Scientist: The target is the phage gpG-like protein from Methanococcus voltae: MFKINISKMPNFDKINKNIEKEINQAIVESGTEVENGINENIRNYYEKKNLKGHKKISEKYYKRLYKLGKVPHRGLVSSNENKTKLQDSIHASYDNMICEITCSAEYAKYLEFGRTTKSGKIEQPFFYPAVKEKEDKIKKRFSKIIENSI

The starting minibinder is: GDDGDWKIVLRNRALRFYKLIKKRLSILRQIYEAKRELAEAIERRDDGDDDDDDDEREIRRLIRRIRELRAQLPPPDAIERLLNKDLRAEIVRN

Backbone model:
Amino acid sequence: MFKINISKMPNFDKINKNIEKEINQAIVESGTEVENGINENIRNYYEKKNLKGHKKISEKYYKRLYKLGKVPHRGLVSSNENKTKLQDSIHASYDNMICEITCSAEYAKYLEFGRTTKSGKIEQPFFYPAVKEKEDKIKKRFSKIIENSI
Amino acid sequence: GDDGDWKIVLRNRALRFYKLIKKRLSILRQIYEAKRELAEAIERRDDGDDDDDDDEREIRRLIRRIRELRAQLPPPDAIERLLNKDLRAEIVRN
């Protein structure tokens, strides 16, 4: 026989009222964690004196990106000036149900996807690693919202 | 300068997640309401001098309705799989 305990009915009106706030709060918390991770990665890469990175992007891929106008000329190099401008180009914006984190520095694509220098090909990814580092914590935060919604 | 402007973007778009949670809550409310009606029908059958066939039909109907509502319920793991798709970084034109 199926038995029902109606004295434990969830307060659905309260849960509905709070869901939008909980999701938007989780978005802000998650965006802040990723933004902090990006800035930490930028600091770590520029504090190292050896800028040779692992080669991740091929000559063919670079040439294709250059033809498409997606990367600057090969004369660009990393410097302390680039560190400051790169960190200043990181912006997080928030709207209802949306977080957008951008890096608008023109040379950021070269750092993330690699570039050719006098010393060879190097890459210093800083954006995607921060997303990956925080991904599990972010998923757990949103999963807790699901659990609390019964 | 839009043609040459590129940026690296992470977007977390939770609108689909929000809509699925709201759908889940709506279905859960209907299940709890049907369970309350079922408990009342069982009490009437067990206590009543009335036609037990009408109460028995109502009990069977409510059990079937609850089963049907549970089949419509988005499971939590399906919602979690949606999160895996929404946490992506991309390169976009400005």

Colleague: All structures and outcomes here are computed, and none has been confirmed by experiment.

Scientist: In what direction, if any, would the binder swap P76N move binding?

Colleague: Predicted binding stays put. In the binder's third helix, proline only grazes target I146. Asparagine rests against it more fully, apparently to little effect, so the starting design remains the baseline.

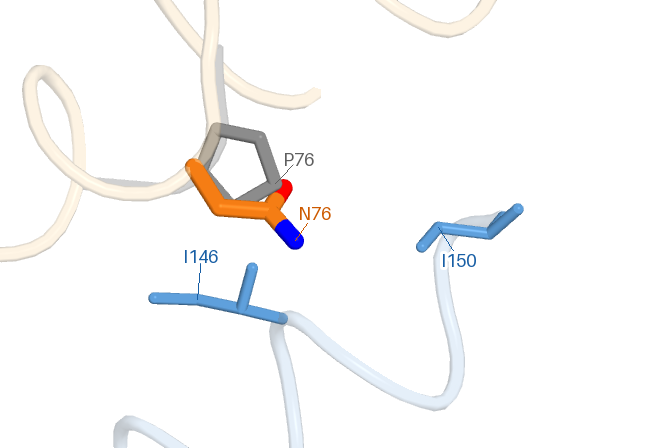
P76N near target I146 and I150, with the old side chain gray, the new one orange and target residues blue. These views use one predicted model apiece and draw its polar contacts as dashes; the text goes by what most predictions agree on, which may be fewer bonds.

Scientist: True or false: L10Y/I21L would boost affinity.

Colleague: True, predicted affinity goes up, and this mutant becomes the baseline. On the binder's first strand, tyrosine keeps leucine's contacts with target V34, I101, F127 and V131, including the backbone hydrogen bond to I101. In the first helix, L21 meets target I19 and I146, as isoleucine did. The larger ring may fill its hydrophobic site better, but the partners are unchanged and neither swap can be credited alone.

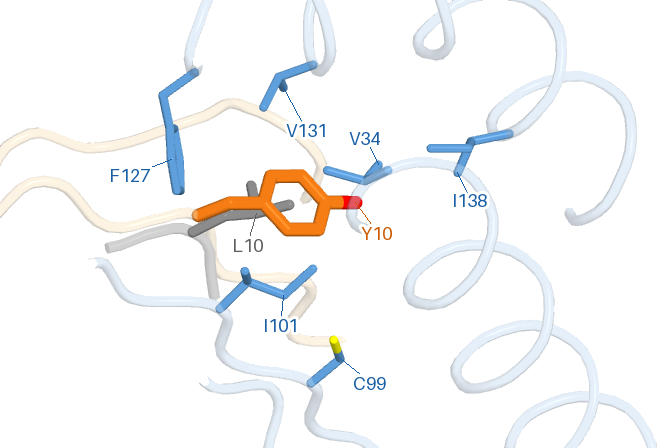
L10Y among target V34, I101, F127 and V131.

Scientist: Is A39Q/A89E worth synthesizing for tighter binding?

Colleague: Probably not; predicted binding looks unchanged. In the first helix, glutamine turns a glancing touch on target I4 into packing and a hydrogen bond to its backbone. On the second strand, E89 keeps alanine's contact with target Y128 but loses V131. The effects may cancel, or both be small.

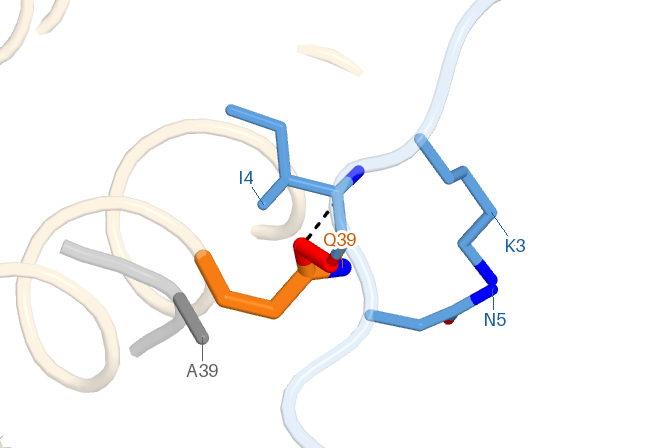
A39Q beside target K3, I4 and N5.

Scientist: How should A89R rank against the baseline?

Colleague: Level with it, by prediction. Alanine lies against target Y128 and V131, whereas arginine finds no lasting partner, so those contacts seem dispensable.

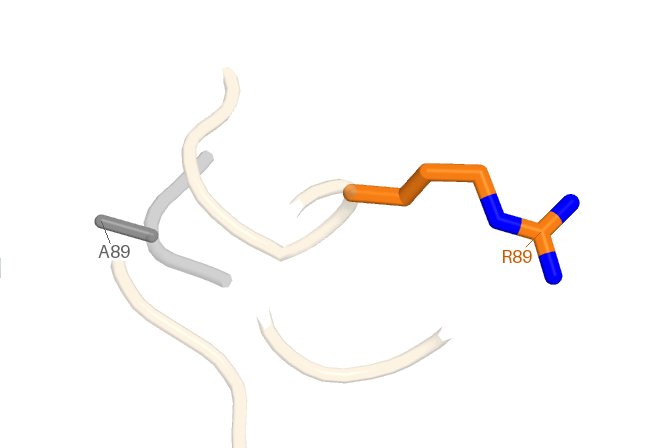
A89R, with the old binder overlaid on the new pose and no target residue close enough to draw.

Scientist: Which way would N12I move binding?

Colleague: Upward, in the prediction, making this the new baseline. This first-strand position keeps its backbone hydrogen bond to target C99, and isoleucine adds side-chain packing there. Nearby, binder A14 trades packing with target I27 for M97. A nonpolar, beta-branched residue plausibly suits both the strand and its largely hydrophobic surroundings better than asparagine.

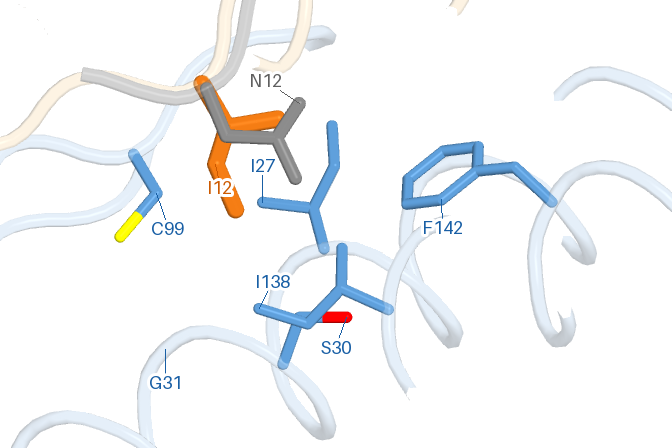
N12I among target I27, S30, C99 and F142.

Scientist: True or false: P76K/E80Q would raise affinity.

Colleague: True, modelled affinity rises, and both third-helix swaps are carried forward. Where proline had no stable contact, lysine lies along target I146 and hydrogen-bonds to the backbone of I150. Glutamine keeps glutamate's hydrogen bond to target S143 and also reaches I146. Since P76N made no difference, lysine's reach or charge may matter more than removing proline, though Q80 could equally be responsible.

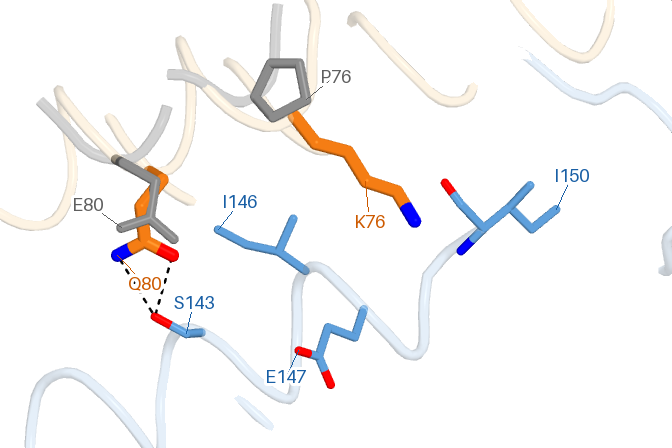
P76K/E80Q beside target S143, I146, E147 and I150.

Scientist: Would G4P be worth making?

Colleague: Probably not, as computed binding holds steady. Glycine, in the binder's opening loop, merely brushes target K109, and the stiffer proline makes no persistent contact.

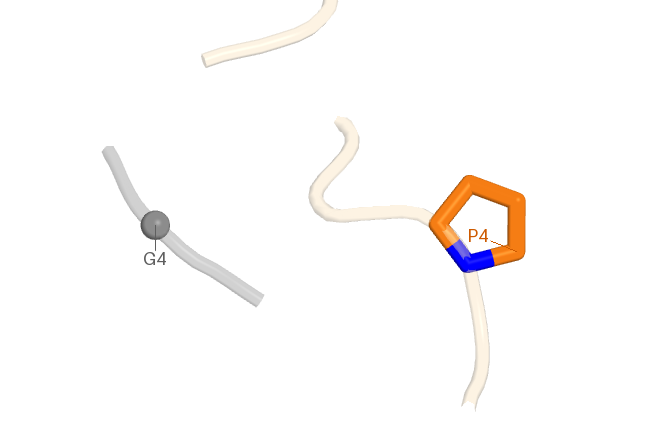
G4P, with the old binder overlaid on the new pose and no target residue near enough to show.

Scientist: Where would V9M/R13W rank?

Colleague: Alongside the baseline in predicted binding. Both sit on the first strand. Methionine still meets target E100 and T102, though this position's backbone hydrogen bond to Y128 goes. Tryptophan leans on target I98 as arginine did, so the added bulk finds no new partners.

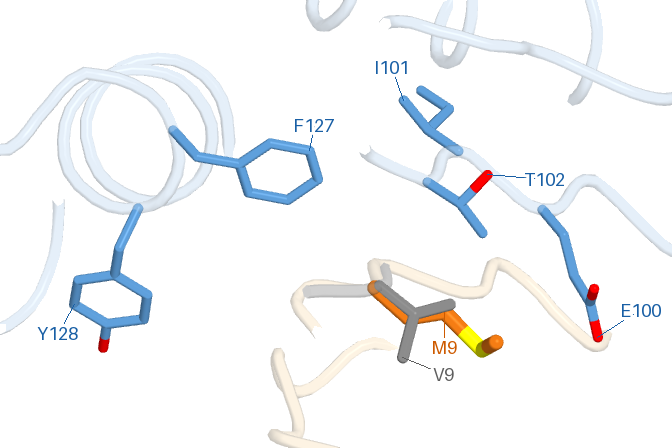
V9M near target E100, T102 and Y128.

Scientist: Does L73I shift binding either way?

Colleague: No shift is predicted. Neither side chain at this binder loop position holds onto the target, so moving the branch point likely matters little.

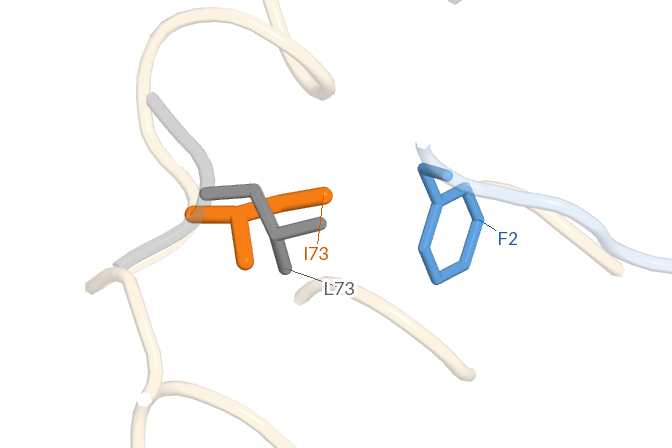
L73I near target F2.

Scientist: True or false: L83M/L87E would strengthen binding.

Colleague: False; expected affinity stays level. In the third helix, methionine takes over leucine's contact with target F142. In the following loop, glutamate keeps target I138 but gives up leucine's contacts with K139 and F142. Binder K76 gains a salt bridge to target E147, which might offset that loss.

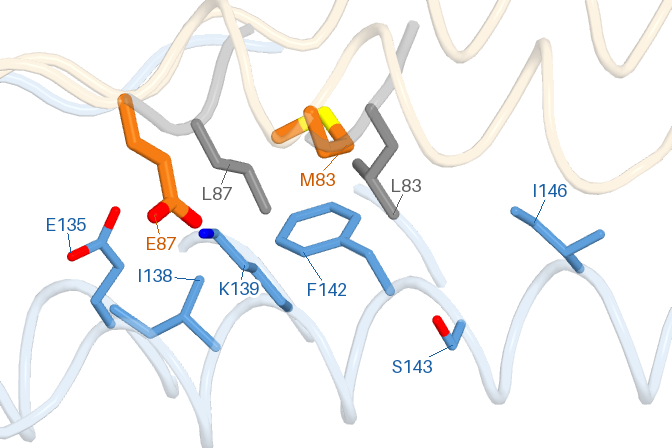
L83M/L87E near target I138, K139 and F142.

Scientist: Is N84E worth synthesizing?

Colleague: Probably not; the prediction is about the same. Glutamate, in the third helix, lies against target K139, which asparagine only skimmed, but the opposite charges form no salt bridge.

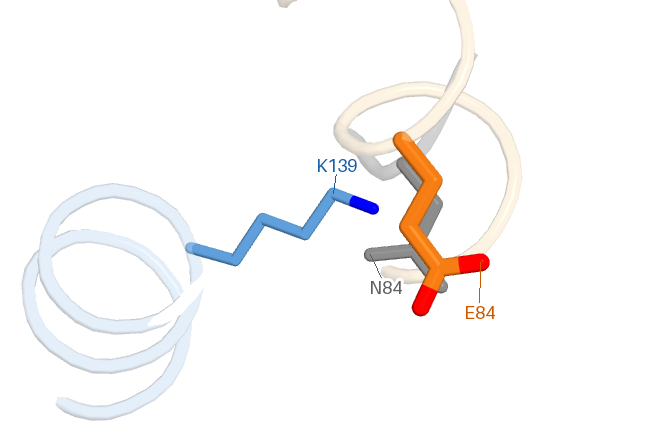
N84E beside target K139.

Scientist: How does L83F compare with the baseline?

Colleague: It is predicted to rank above it, and becomes the new baseline. Leucine touches target F142, while phenylalanine spans both F142 and I138. The broad ring probably covers this hydrophobic helix face better than leucine or the methionine tried with L87E. Elsewhere, binder K76 pairs with target E147 and binder I8 loses some packing, so the effects are not purely local.

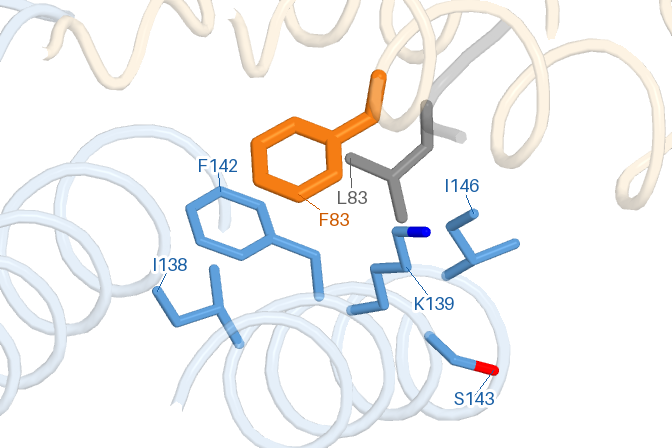
L83F beside target I138, F142 and I146.

Scientist: In what direction would Y18S take binding?

Colleague: Neither, according to the prediction. This first-helix tyrosine touches target I19, E20, I23 and M97 and hydrogen-bonds to E20, while serine keeps only M97. Binder K22 picks up a salt bridge to E20 and may compensate for the lost ring. The baseline keeps tyrosine.

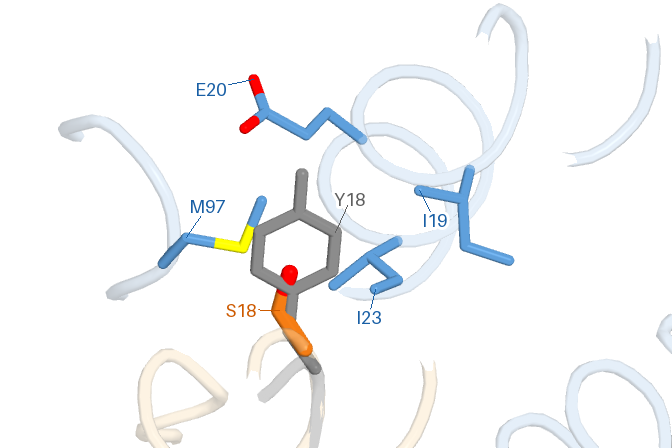
Y18S near target I19, E20, I23 and M97.

Scientist: True or false: K7A would improve affinity.

Colleague: False; modelled affinity holds level. On the first strand, lysine only brushes target C103 and S104, and alanine just C103, so there seems little to lose.

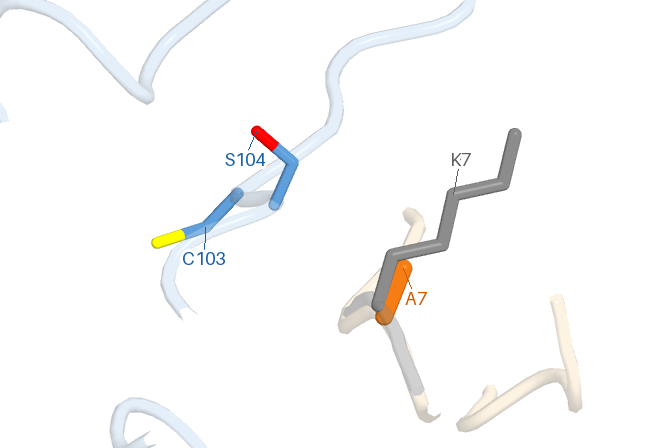
K7A near target C103 and S104.

Scientist: Does E43A merit synthesis?

Colleague: Probably not, with no change predicted. Neither glutamate nor alanine at this first-helix position engages the target consistently.

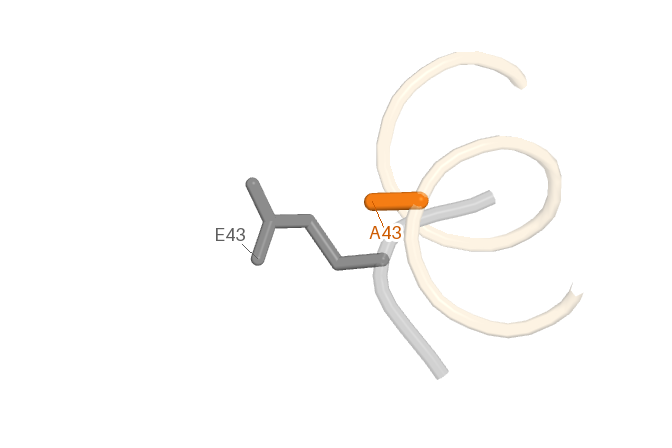
E43A, with no target residue close enough to draw.

Scientist: How would I8V/E43A rank?

Colleague: Level with the baseline, as computed. Position 43 again stays clear. On the first strand, valine keeps the backbone hydrogen bond to target C103 and the contacts with A108 and F127. It exchanges isoleucine's packing against target E112 and Y128 for C103 and K109.

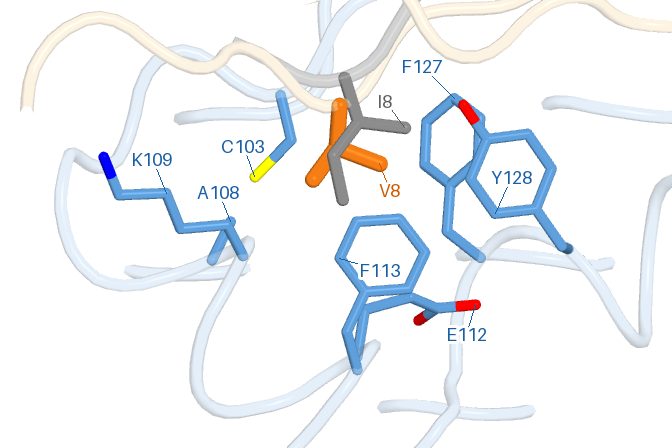
I8V among target C103, A108, K109 and F127.

Scientist: Which way would I8V alone move binding?

Colleague: Predicted binding stays where it is, with the same exchange of contacts. The site appears to accept either beta-branched side chain, and isoleucine stays.

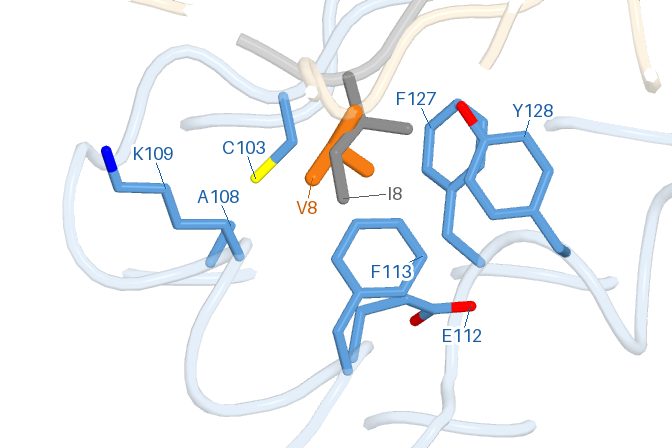
I8V alone, near target C103, A108, E112 and F127.

Scientist: True or false: I42V would boost affinity.

Colleague: False; predicted affinity is about the same. This first-helix position has no regular target partner with either residue, so trimming a methyl group probably goes unnoticed.

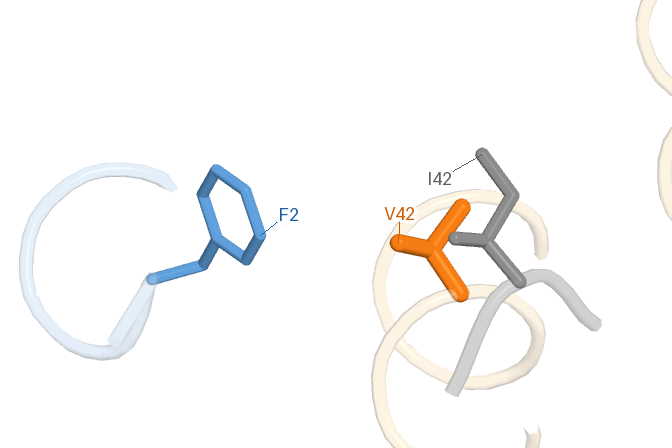
I42V near target F2.

Scientist: Which design comes out best?

Colleague: The one carrying L10Y/N12I/I21L/P76K/E80Q/L83F. It ranks far above the start in predicted binding, with a confidently modelled interface.

Its sequence is: GDDGDWKIVYRIRALRFYKLLKKRLSILRQIYEAKRELAEAIERRDDGDDDDDDDEREIRRLIRRIRELRAQLPPKDAIQRLFNKDLRAEIVRN

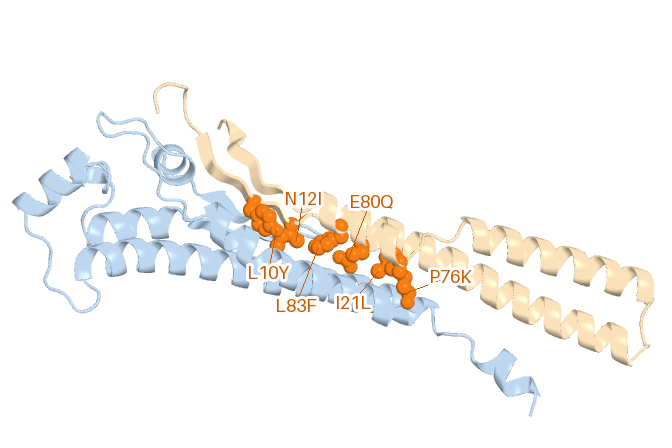
The final complex, with the target pale blue, the binder pale orange and side chains that differ from the start as orange spheres.

Scientist: So what does this target want from a binder?

Colleague: The predictions favor a strand that pairs through its backbone with target C99, I101 and C103, with hydrophobic side chains at binder positions 8, 10 and 12. That means isoleucine or valine at 8, isoleucine at 12, and perhaps tyrosine at 10, which arrived together with L21.

Along the binder's first helix, F17, L21, L25, L28 and Y32 cover nonpolar target residues, including F12, I19, I23 and F142, though most of these positions were never varied. The third helix does best with an aromatic ring at 83 over target I138 and F142. The long, polar pair K76 and Q80 is also favored, lying against target I146 while bonding to S143, E147 and the I150 backbone.

No mutant is predicted to be clearly worse, so the things to avoid are unproductive swaps: changes at marginal or noncontacting positions such as 4, 7, 42, 43 and 73, extra bulk at 9 and 13, and added charges at 84, 87 or 89 that find no salt-bridge partner.